Q: What is the target, and what does the binder start from?

A: The target is a MADF domain-containing protein from Liparis tanakae, possibly just one domain of it. The binder is an antibody Fv.

Target sequence: MNAIEELLSEEVRRYEHLYNPSMAGYKDAQMASNSWREISSNVVLAVDLCLKMWRKLRDKYVREKKAILLPFVIAFLVGRTCI

Starting design: VH: QVQLQQSDAELVKPGASVKISCKASGYIFTFYTMHWAKQKPEQGLEWIGYITPLSGIAKYNEKFKGKATLTADKSSSTAYMQLNSLTSEDSAVYFCKRGFRDHWGQGTTLTVSS VL: DIQMTQSPASLSVSVGETVTITCRASENIDDDLAWYQQKQGKSPQLLVYAADSLADGVPSRFSGSGSGTQYSLKINSLQSEDFGSYYCQHDDITYQTFGGGTRLEIK

The two are predicted to dock like this:
């Protein structure tokens, strides 16, 4: 994982409501939008680039970790879809 | 509502340059990349490149390096594409598009003719 | 560069038929694939993004499928307003390539 991908991953982890269904603000469109704006600013990428790159990182992780993580990945994907 | 308003059709001579504009409204301009595509009559679409208005950094299809220059003005929420050293092969409709999904400009027809 | 091979180049069909258009990538594109419809003289309009996600307002008779290097757009029960040109696009963050297009005409 390159430096920008590591930075993006670290930033996304700060906003657990983007992917954890147990969090307050899960599926809250306004909170998600605000979080991606802050992530965008911190990594200096357009919001749409951040979203595209994050989807690719997540999908690569799923491919490499296989079905063992499928329930965890499903919860994560649902959080992403709400954005 | 998201709108992308492109500048009017252009009729120019070979060897000239042209600058096509794409004015964005209805969203935060720096949140999205701005893409450009070329479509010649009765032909398919060709991706030219995109600019990231937040950073001012552009990425280009190799085929269009040296032909196209992409810029953006954050204060006016306007993206620009300059085409240089025009030939008849540059005659086409040019579109701007917001980001990786929908919202296309209406197109700008460029006619290069002697 | 990733090449996108779209087929067929043209298709002549009747209203009510089911149509499938295919797009093959020269390498794995990880579902970075969109489908557009373009009516003559108009801008393209998004039908499907991320290979199988239907864009807002697009009728459910349209569906996308596929993964890896093979992708398809399916139109069930074709309507008269569905005639026009269709394009796939690989829409990666570093490079993008359109397929050659499919002209869908009334038989």
């Amino acid at each position: 994982m390159n430096a920008i991908e590591e930075l993006l991953s670290e930033e996304v982890r700060r906003y657990e409501h983007l992917y954890n269904p147990s969090m307050a603000g899960y599926k809250d469109a306004q909170m998600a939008s605000n979080s991606w704006r802050e992530i965008s600013s911190n990594v200096v990428l357009a919001v749409d680039l951040c979203l595209k790159m994050w989807r690719k990182l997540r999908d690569k992780y799923v491919r490499e970790k296989k079905a063992i993580l499928l329930p965890f990945v499903i919860a994560f994907l649902v959080g992403r879809t709400c954005i | 509502q998201v709108q992308l308003q492109q500048s009017d059709a252009e009729l120019v001579k070979p060897g000239a340059s042209v600058k096509i504009s794409c004015k964005a409204s209805g969203y935060i301009f720096t949140f999205y990349t701005m893409h450009w595509a070329k479509q010649k009559p009765e032909q398919g679409l060709e991706w030219i490149g995109y600019i990231t208005p937040l950073s001012g950094i552009a990425k280009y299809n190799e085929k269009f390096k040296g032909k196209a220059t992409l810029t953006a003005d954050k204060s006016s929420s306007t993206a620009y594409m300059q085409l240089n050293s025009l030939t008849s092969e540059d005659s086409a409709v040019y579109f701007c598009k917001r980001g990786f999904r929908d919202h296309w400009g209406q197109g700008t027809t460029l006619t290069v003719s002697s | 560069d990733i090449q996108m091979t779209q087929s067929p180049a043209s298709l002549s069909v009747s209203v009510g038929e089911t149509v499938t258009i295919t797009c093959r990538a020269s390498e794995n594109i990880d579902d970075d694939l969109a489908w557009y419809q373009q009516k003559q003289g108009k801008s393209p309009q998004l039908l499907v993004y991320a290979a199988d996600s239907l864009a807002d307002g697009v009728p459910s008779r349209f569906s996308g499928s596929g993964s890896g290097t093979q992708y398809s757009l399916k139109i069930n029960s074709l309507q008269s307003e569905d005639f026009g040109s269709y394009y796939c696009q690989h829409d990666d963050i570093t490079y993008q390539t359109f397929g050659g297009g499919t002209r869908l005409e009334i038989k």

Q: Where is the site?

A: It takes in a helical stretch from Ser33 to Ser41, a loop of Val44, Leu45 and Ala46, and helical residues from Val47 to Arg63. Target residues have no prefix, while H: and L: mark the antibody's heavy and light chains, each numbered sequentially. All structures and outcomes here come from computation, not measurement, and real binding may differ. Each mutant is compared with the reference, the best design up to that point.

Q: Relative to the starting design, is H:Gly99Phe a tighter or a looser binder?

A: Looser, by prediction. The mutation puts a large ring in place of a flexible glycine in CDR-H3. Neither design settles into a reliable pose, so there are no contacts to explain the drop.

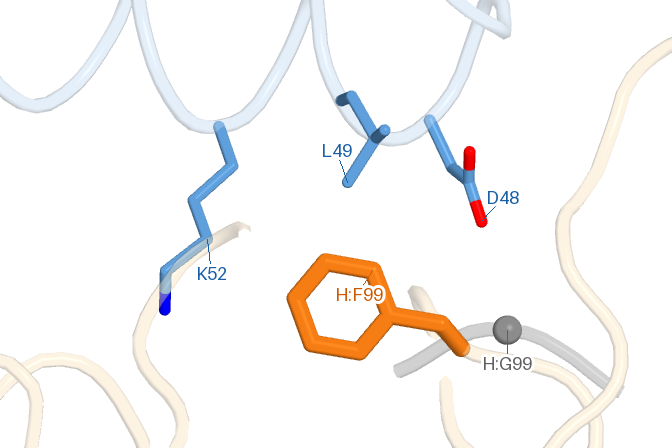
H:Gly99Phe is shown near target Asp48, Leu49 and Lys52, with the old side chain gray, the new one orange and target residues blue. Throughout, dashed lines are the polar contacts of just the one model drawn; only those that persist from model to model count as bonds in the text.

Q: Does H:Phe100Met make the binder stick better?

A: No, predicted binding gets worse. This next CDR-H3 position stays hydrophobic but trades a flat ring for a flexible chain. The pose is uncertain before and after, which leaves the cause open.

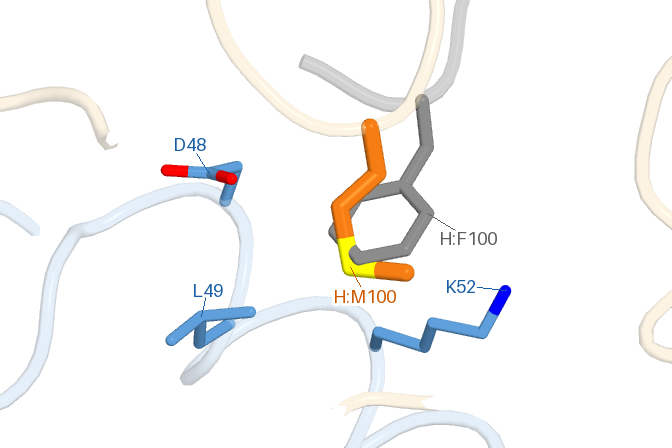
H:Phe100Met is shown with target Asp48, Leu49 and Lys52.

Q: Is H:Ser55Phe a good or a bad idea for binding?

A: A good idea: predicted affinity rises. Where the serine design has no dependable placement, the mutant has a defined one, with its new CDR-H2 ring against target Ser41, Val44 and Leu45. A large nonpolar side chain plausibly anchors the antibody on this hydrophobic loop in a way serine cannot. This mutant becomes the reference.

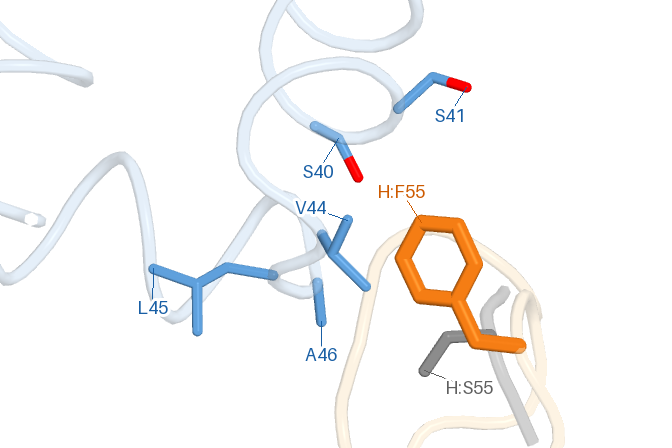
H:Ser55Phe is shown with target Ser40, Ser41, Val44, Leu45 and Ala46, the old binder laid onto the new pose.

Q: Is the H:Ile28Thr mutant a stronger binder?

A: No, it is expected to bind about as well. Neither side chain at this CDR-H1 position makes lasting contact with the target, which probably explains the indifference. H:Ile28 stays.

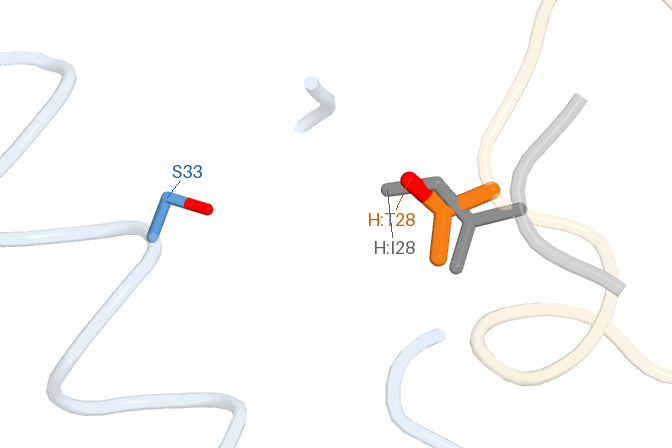
H:Ile28Thr is shown with target Ser33.

Q: Does H:Phe31Ser cost anything in binding?

A: Yes, some predicted binding is lost. In CDR-H1, H:Phe31 lies against target Arg37 and Val47, and its backbone hydrogen-bonds to the backbones of Val47 and Asp48. Serine keeps those bonds and the Val47 contact but no longer reaches Arg37. An aromatic face pairs well with arginine, so that loss may matter. A new salt bridge elsewhere, from L:Asp92 to target Lys56, does not make up the difference.

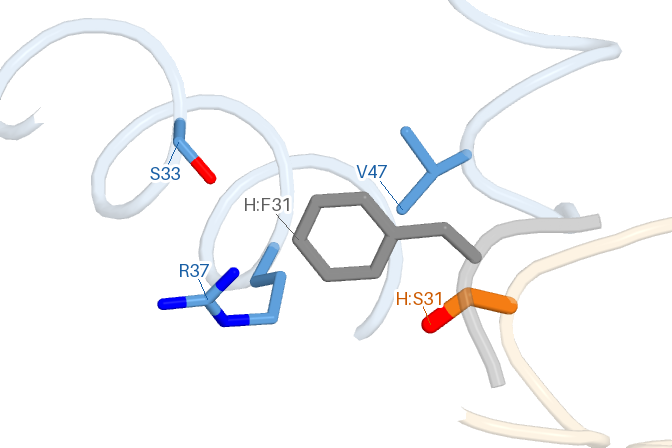
H:Phe31Ser is shown with target Ser33, Arg37 and Val47.

Q: What does L:Asp91Tyr do to target engagement?

A: Predicted engagement is far weaker. L:Asp91, in CDR-L3, holds target Lys52 through a salt bridge and a backbone hydrogen bond. With tyrosine, the antibody no longer finds a reliable pose. The ring's bulk, the missing negative charge, or both could be responsible.

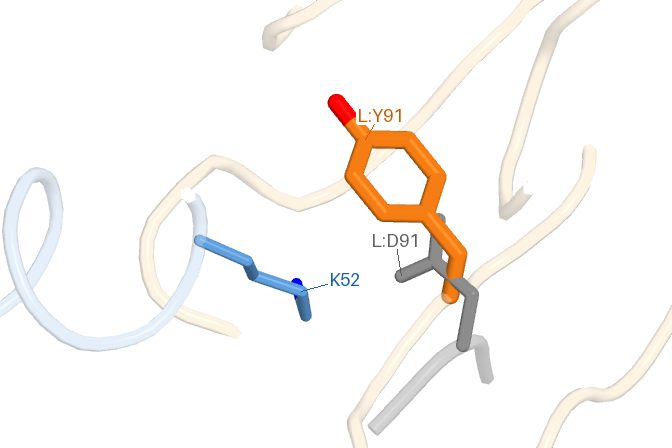
L:Asp91Tyr is shown with target Lys52.

Q: Is L:Ile93Asp tighter or looser than the reference?

A: It is modelled as looser. L:Ile93, also in CDR-L3, nestles against target Leu49, Lys52 and Met53, whereas the aspartate mutant cannot be placed with confidence. Despite the nearby lysine, a charge probably sits poorly beside leucine and methionine, where it would shed water with little in return.

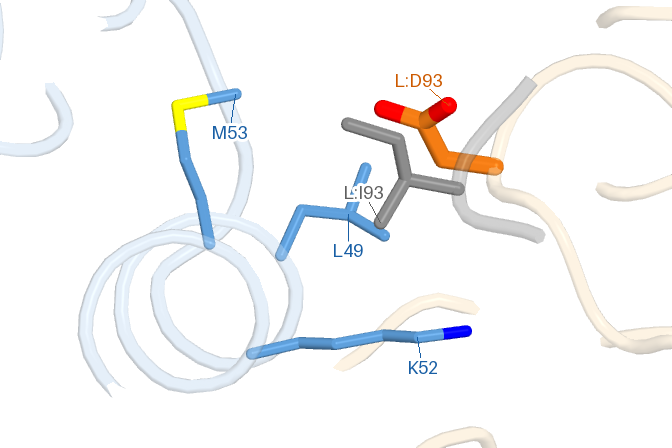
L:Ile93Asp is shown with target Leu49, Lys52 and Met53.

Q: Does H:Gly99Pro improve the hold on the target?

A: No, the computed hold weakens. The glycine only grazes target Asp48, yet with proline the pose becomes uncertain. Since phenylalanine also fares worse here, CDR-H3 may need glycine's small size or backbone freedom.

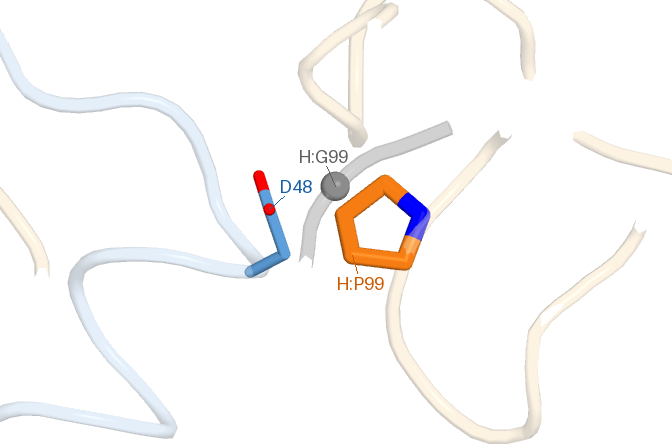
H:Gly99Pro is shown with target Asp48.

Q: Is H:Leu54Ala a good move or a bad one?

A: A good one, with higher predicted affinity. The CDR-H2 leucine just brushes target Ser40, and alanine makes no persistent contact, so no new interaction accounts for the gain. Trimming a largely idle side chain might help neighboring H:Phe55 settle, but that is conjecture. The reference now carries H:Leu54Ala/H:Ser55Phe.

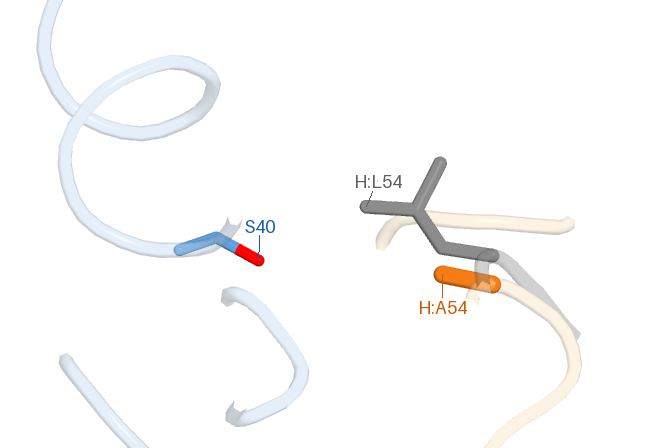
H:Leu54Ala is shown with target Ser40.

Q: Does H:Phe31Asp give a stronger binder?

A: No, predicted binding is about the same. Aspartate replaces the ring's contact with target Arg37 by a salt bridge. It still touches Val47 and keeps the backbone bond to Asp48, though not the one to Val47. Charge pairing seems to be a fair substitute for the ring. H:Phe31 is retained.

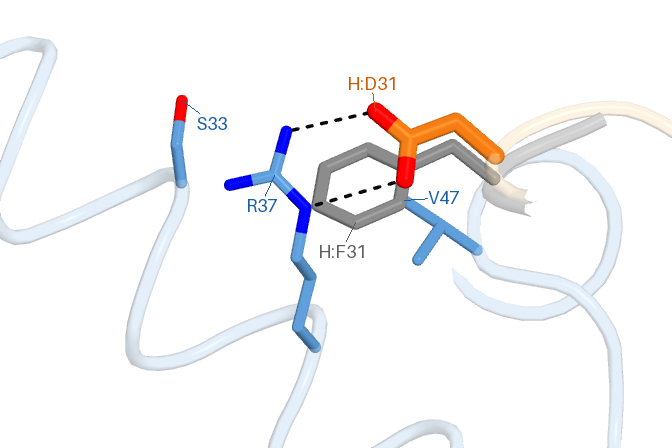
H:Phe31Asp is shown with target Ser33, Arg37 and Val47.

Q: Is there a binding cost to H:Phe31Lys?

A: Yes, a large one is predicted. Like aspartate, lysine keeps the contact with target Val47 and the backbone bond to Asp48, but it has no interaction with Arg37. The contrast suggests that a positive charge is repelled by that arginine.

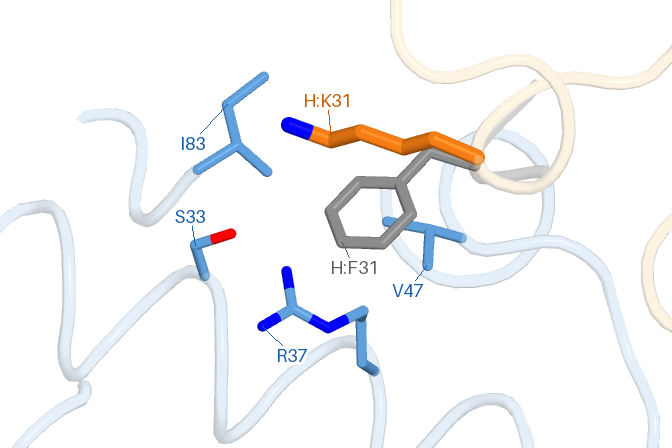
H:Phe31Lys is shown with target Ser33, Arg37, Val47 and Ile83.

Q: What is the consequence of H:Phe31Leu for engagement?

A: Weaker engagement is expected. Leucine touches target Arg37 and Val47 and preserves the backbone bonds, just as phenylalanine does, so the contacts do not explain the loss. Perhaps a branched aliphatic group, with neither an aromatic face nor a negative charge, offers arginine less.

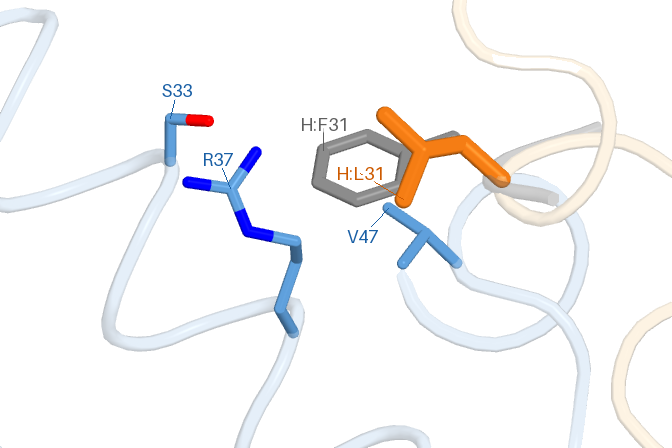
H:Phe31Leu is shown with target Ser33, Arg37 and Val47.

Q: Does H:Phe31Tyr bind more tightly or more loosely?

A: More loosely, in the prediction. Tyrosine retains the phenylalanine's contacts and adds a hydrogen bond to target Arg37, so the drop has no evident structural cause. An aromatic ring alone is apparently not sufficient, and an extra hydrogen bond does not guarantee a gain.

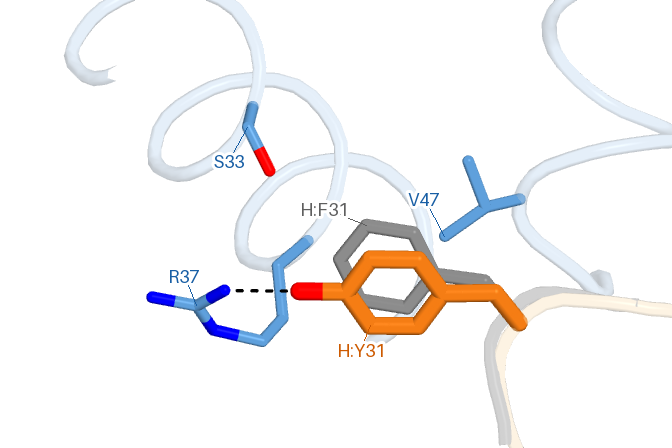
H:Phe31Tyr is shown with target Ser33, Arg37 and Val47.

Q: Does L:Asp32Trp help the binder stick?

A: No, it lowers predicted binding. L:Asp32, in CDR-L1, forms salt bridges with target Lys52 and Lys56 and also rests against Lys56. Tryptophan lies along both lysines but cannot pair with their charges. This basic patch appears to value a carboxylate above a broad ring.

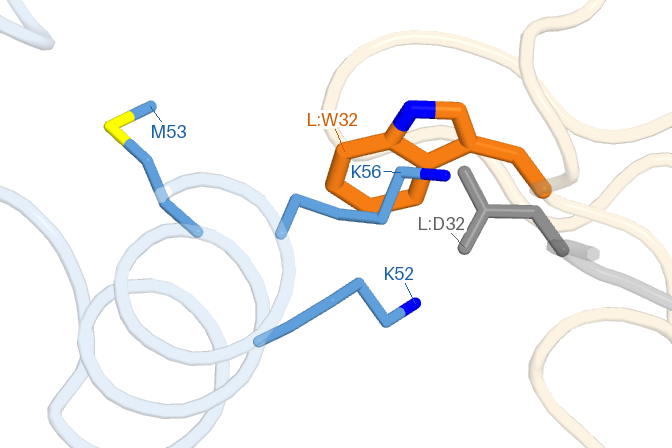
L:Asp32Trp is shown with target Lys52, Met53 and Lys56.

Q: Is L:Asp91Glu a good or a bad idea?

A: Neither, as computed binding holds steady. The longer glutamate keeps the backbone hydrogen bond to target Lys52 but loses the salt bridge. That bridge therefore seems dispensable, and tyrosine's poor showing more likely reflects its bulk or the removal of negative charge from the area. L:Asp91 stays.

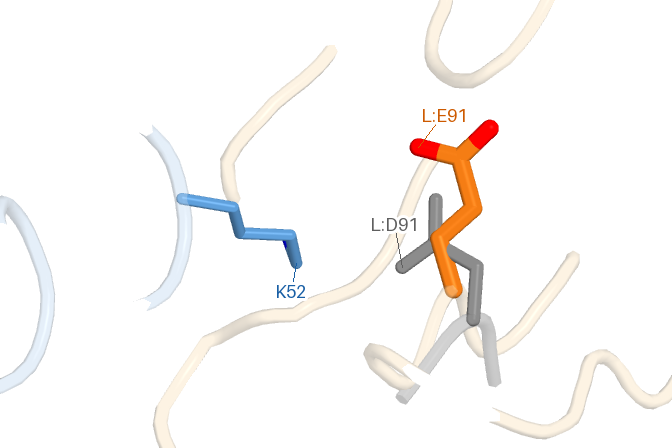
L:Asp91Glu is shown with target Lys52.

Q: Is the L:Thr94Phe mutant a stronger binder?

A: Yes, it is predicted to be stronger. Threonine at this CDR-L3 position has no stable contact with the target, while phenylalanine reaches Leu45 and Met53. The ring probably covers hydrophobic surface that the shorter side chain leaves unused. The mutation joins H:Leu54Ala/H:Ser55Phe in the reference.

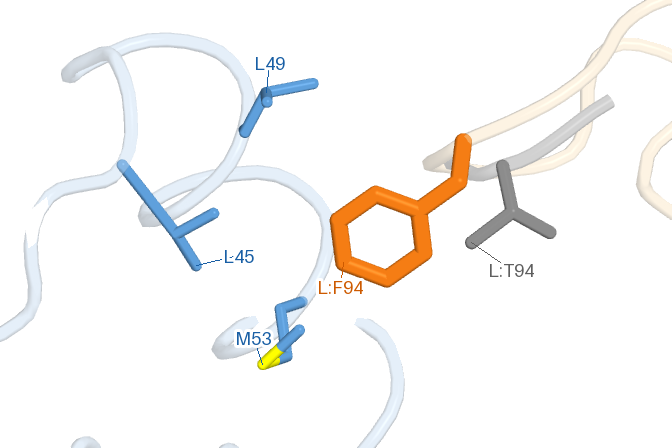
L:Thr94Phe is shown with target Leu45, Leu49 and Met53.

Q: Does H:Tyr50Leu cost any binding?

A: Yes, modelled binding falls. H:Tyr50, in CDR-H2, leans on target Leu49, and the leucine replacement loses steady contact with the target. Being hydrophobic seems insufficient without the reach of the ring.

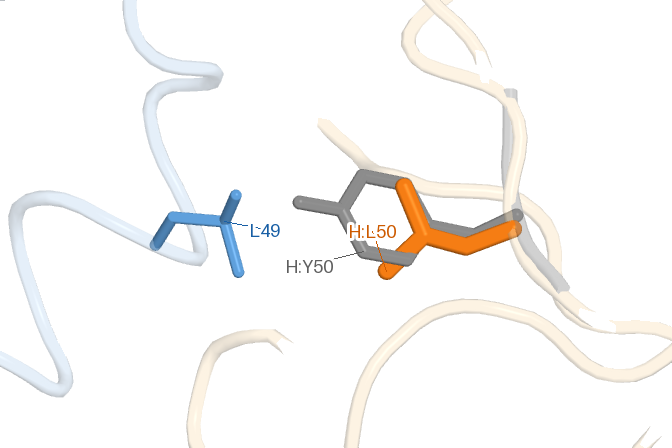
H:Tyr50Leu is shown with target Leu49.

Q: What happens to engagement with L:Ile93Thr?

A: The prediction is essentially unchanged. Threonine keeps isoleucine's contact with target Leu49 and gives up those with Lys52 and Met53. Set beside the aspartate result, this suggests that an uncharged, branched side chain touching Leu49 is enough, although the two mutants have different references. L:Ile93 is kept.

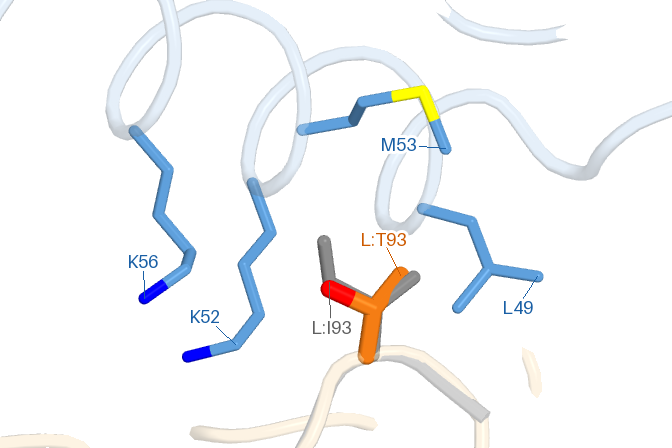
L:Ile93Thr is shown with target Leu49, Lys52, Met53 and Lys56.

Q: Which design is best overall?

A: The one carrying H:Leu54Ala/H:Ser55Phe/L:Thr94Phe. It is predicted to bind far better than the start, with moderate confidence in its interface.

Final design: VH: QVQLQQSDAELVKPGASVKISCKASGYIFTFYTMHWAKQKPEQGLEWIGYITPAFGIAKYNEKFKGKATLTADKSSSTAYMQLNSLTSEDSAVYFCKRGFRDHWGQGTTLTVSS VL: DIQMTQSPASLSVSVGETVTITCRASENIDDDLAWYQQKQGKSPQLLVYAADSLADGVPSRFSGSGSGTQYSLKINSLQSEDFGSYYCQHDDIFYQTFGGGTRLEIK

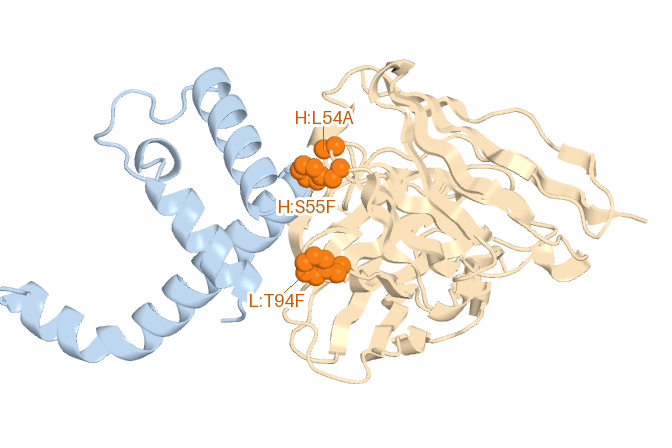
The whole final complex is shown with the target pale blue, the binder pale orange and the side chains that differ from the start as orange spheres.

Q: What does this target want from a binder?

A: The predictions favor aromatic cover for its hydrophobic surface: H:Phe55 on Val44 and Leu45, L:Phe94 on Leu45 and Met53, H:Tyr50 on Leu49, and H:Phe100 across Asp48, Leu49 and Lys52. An uncharged isoleucine or threonine at L:93 adds to the contact with Leu49.

They also favor acidic residues facing the basic patch, with L:Asp32 pairing with Lys52 and Lys56, and aspartate or glutamate at L:91 beside Lys52. L:Asp30 bridges to Lys56 and Arg63, and H:Thr33 hydrogen-bonds to Asp48, though neither is tested by mutation. At H:31, where the backbone bonds to the target's own, phenylalanine or aspartate best suits Arg37. Small residues are preferred at H:54 and H:99, alanine and glycine respectively.

The changes most worth avoiding, by these predictions, are lysine at H:31 and tyrosine at L:91. Lesser penalties come from serine, leucine or tyrosine at H:31, aspartate at L:93, tryptophan at L:32, replacing the glycine at H:99, and giving up the rings at H:50 or H:100.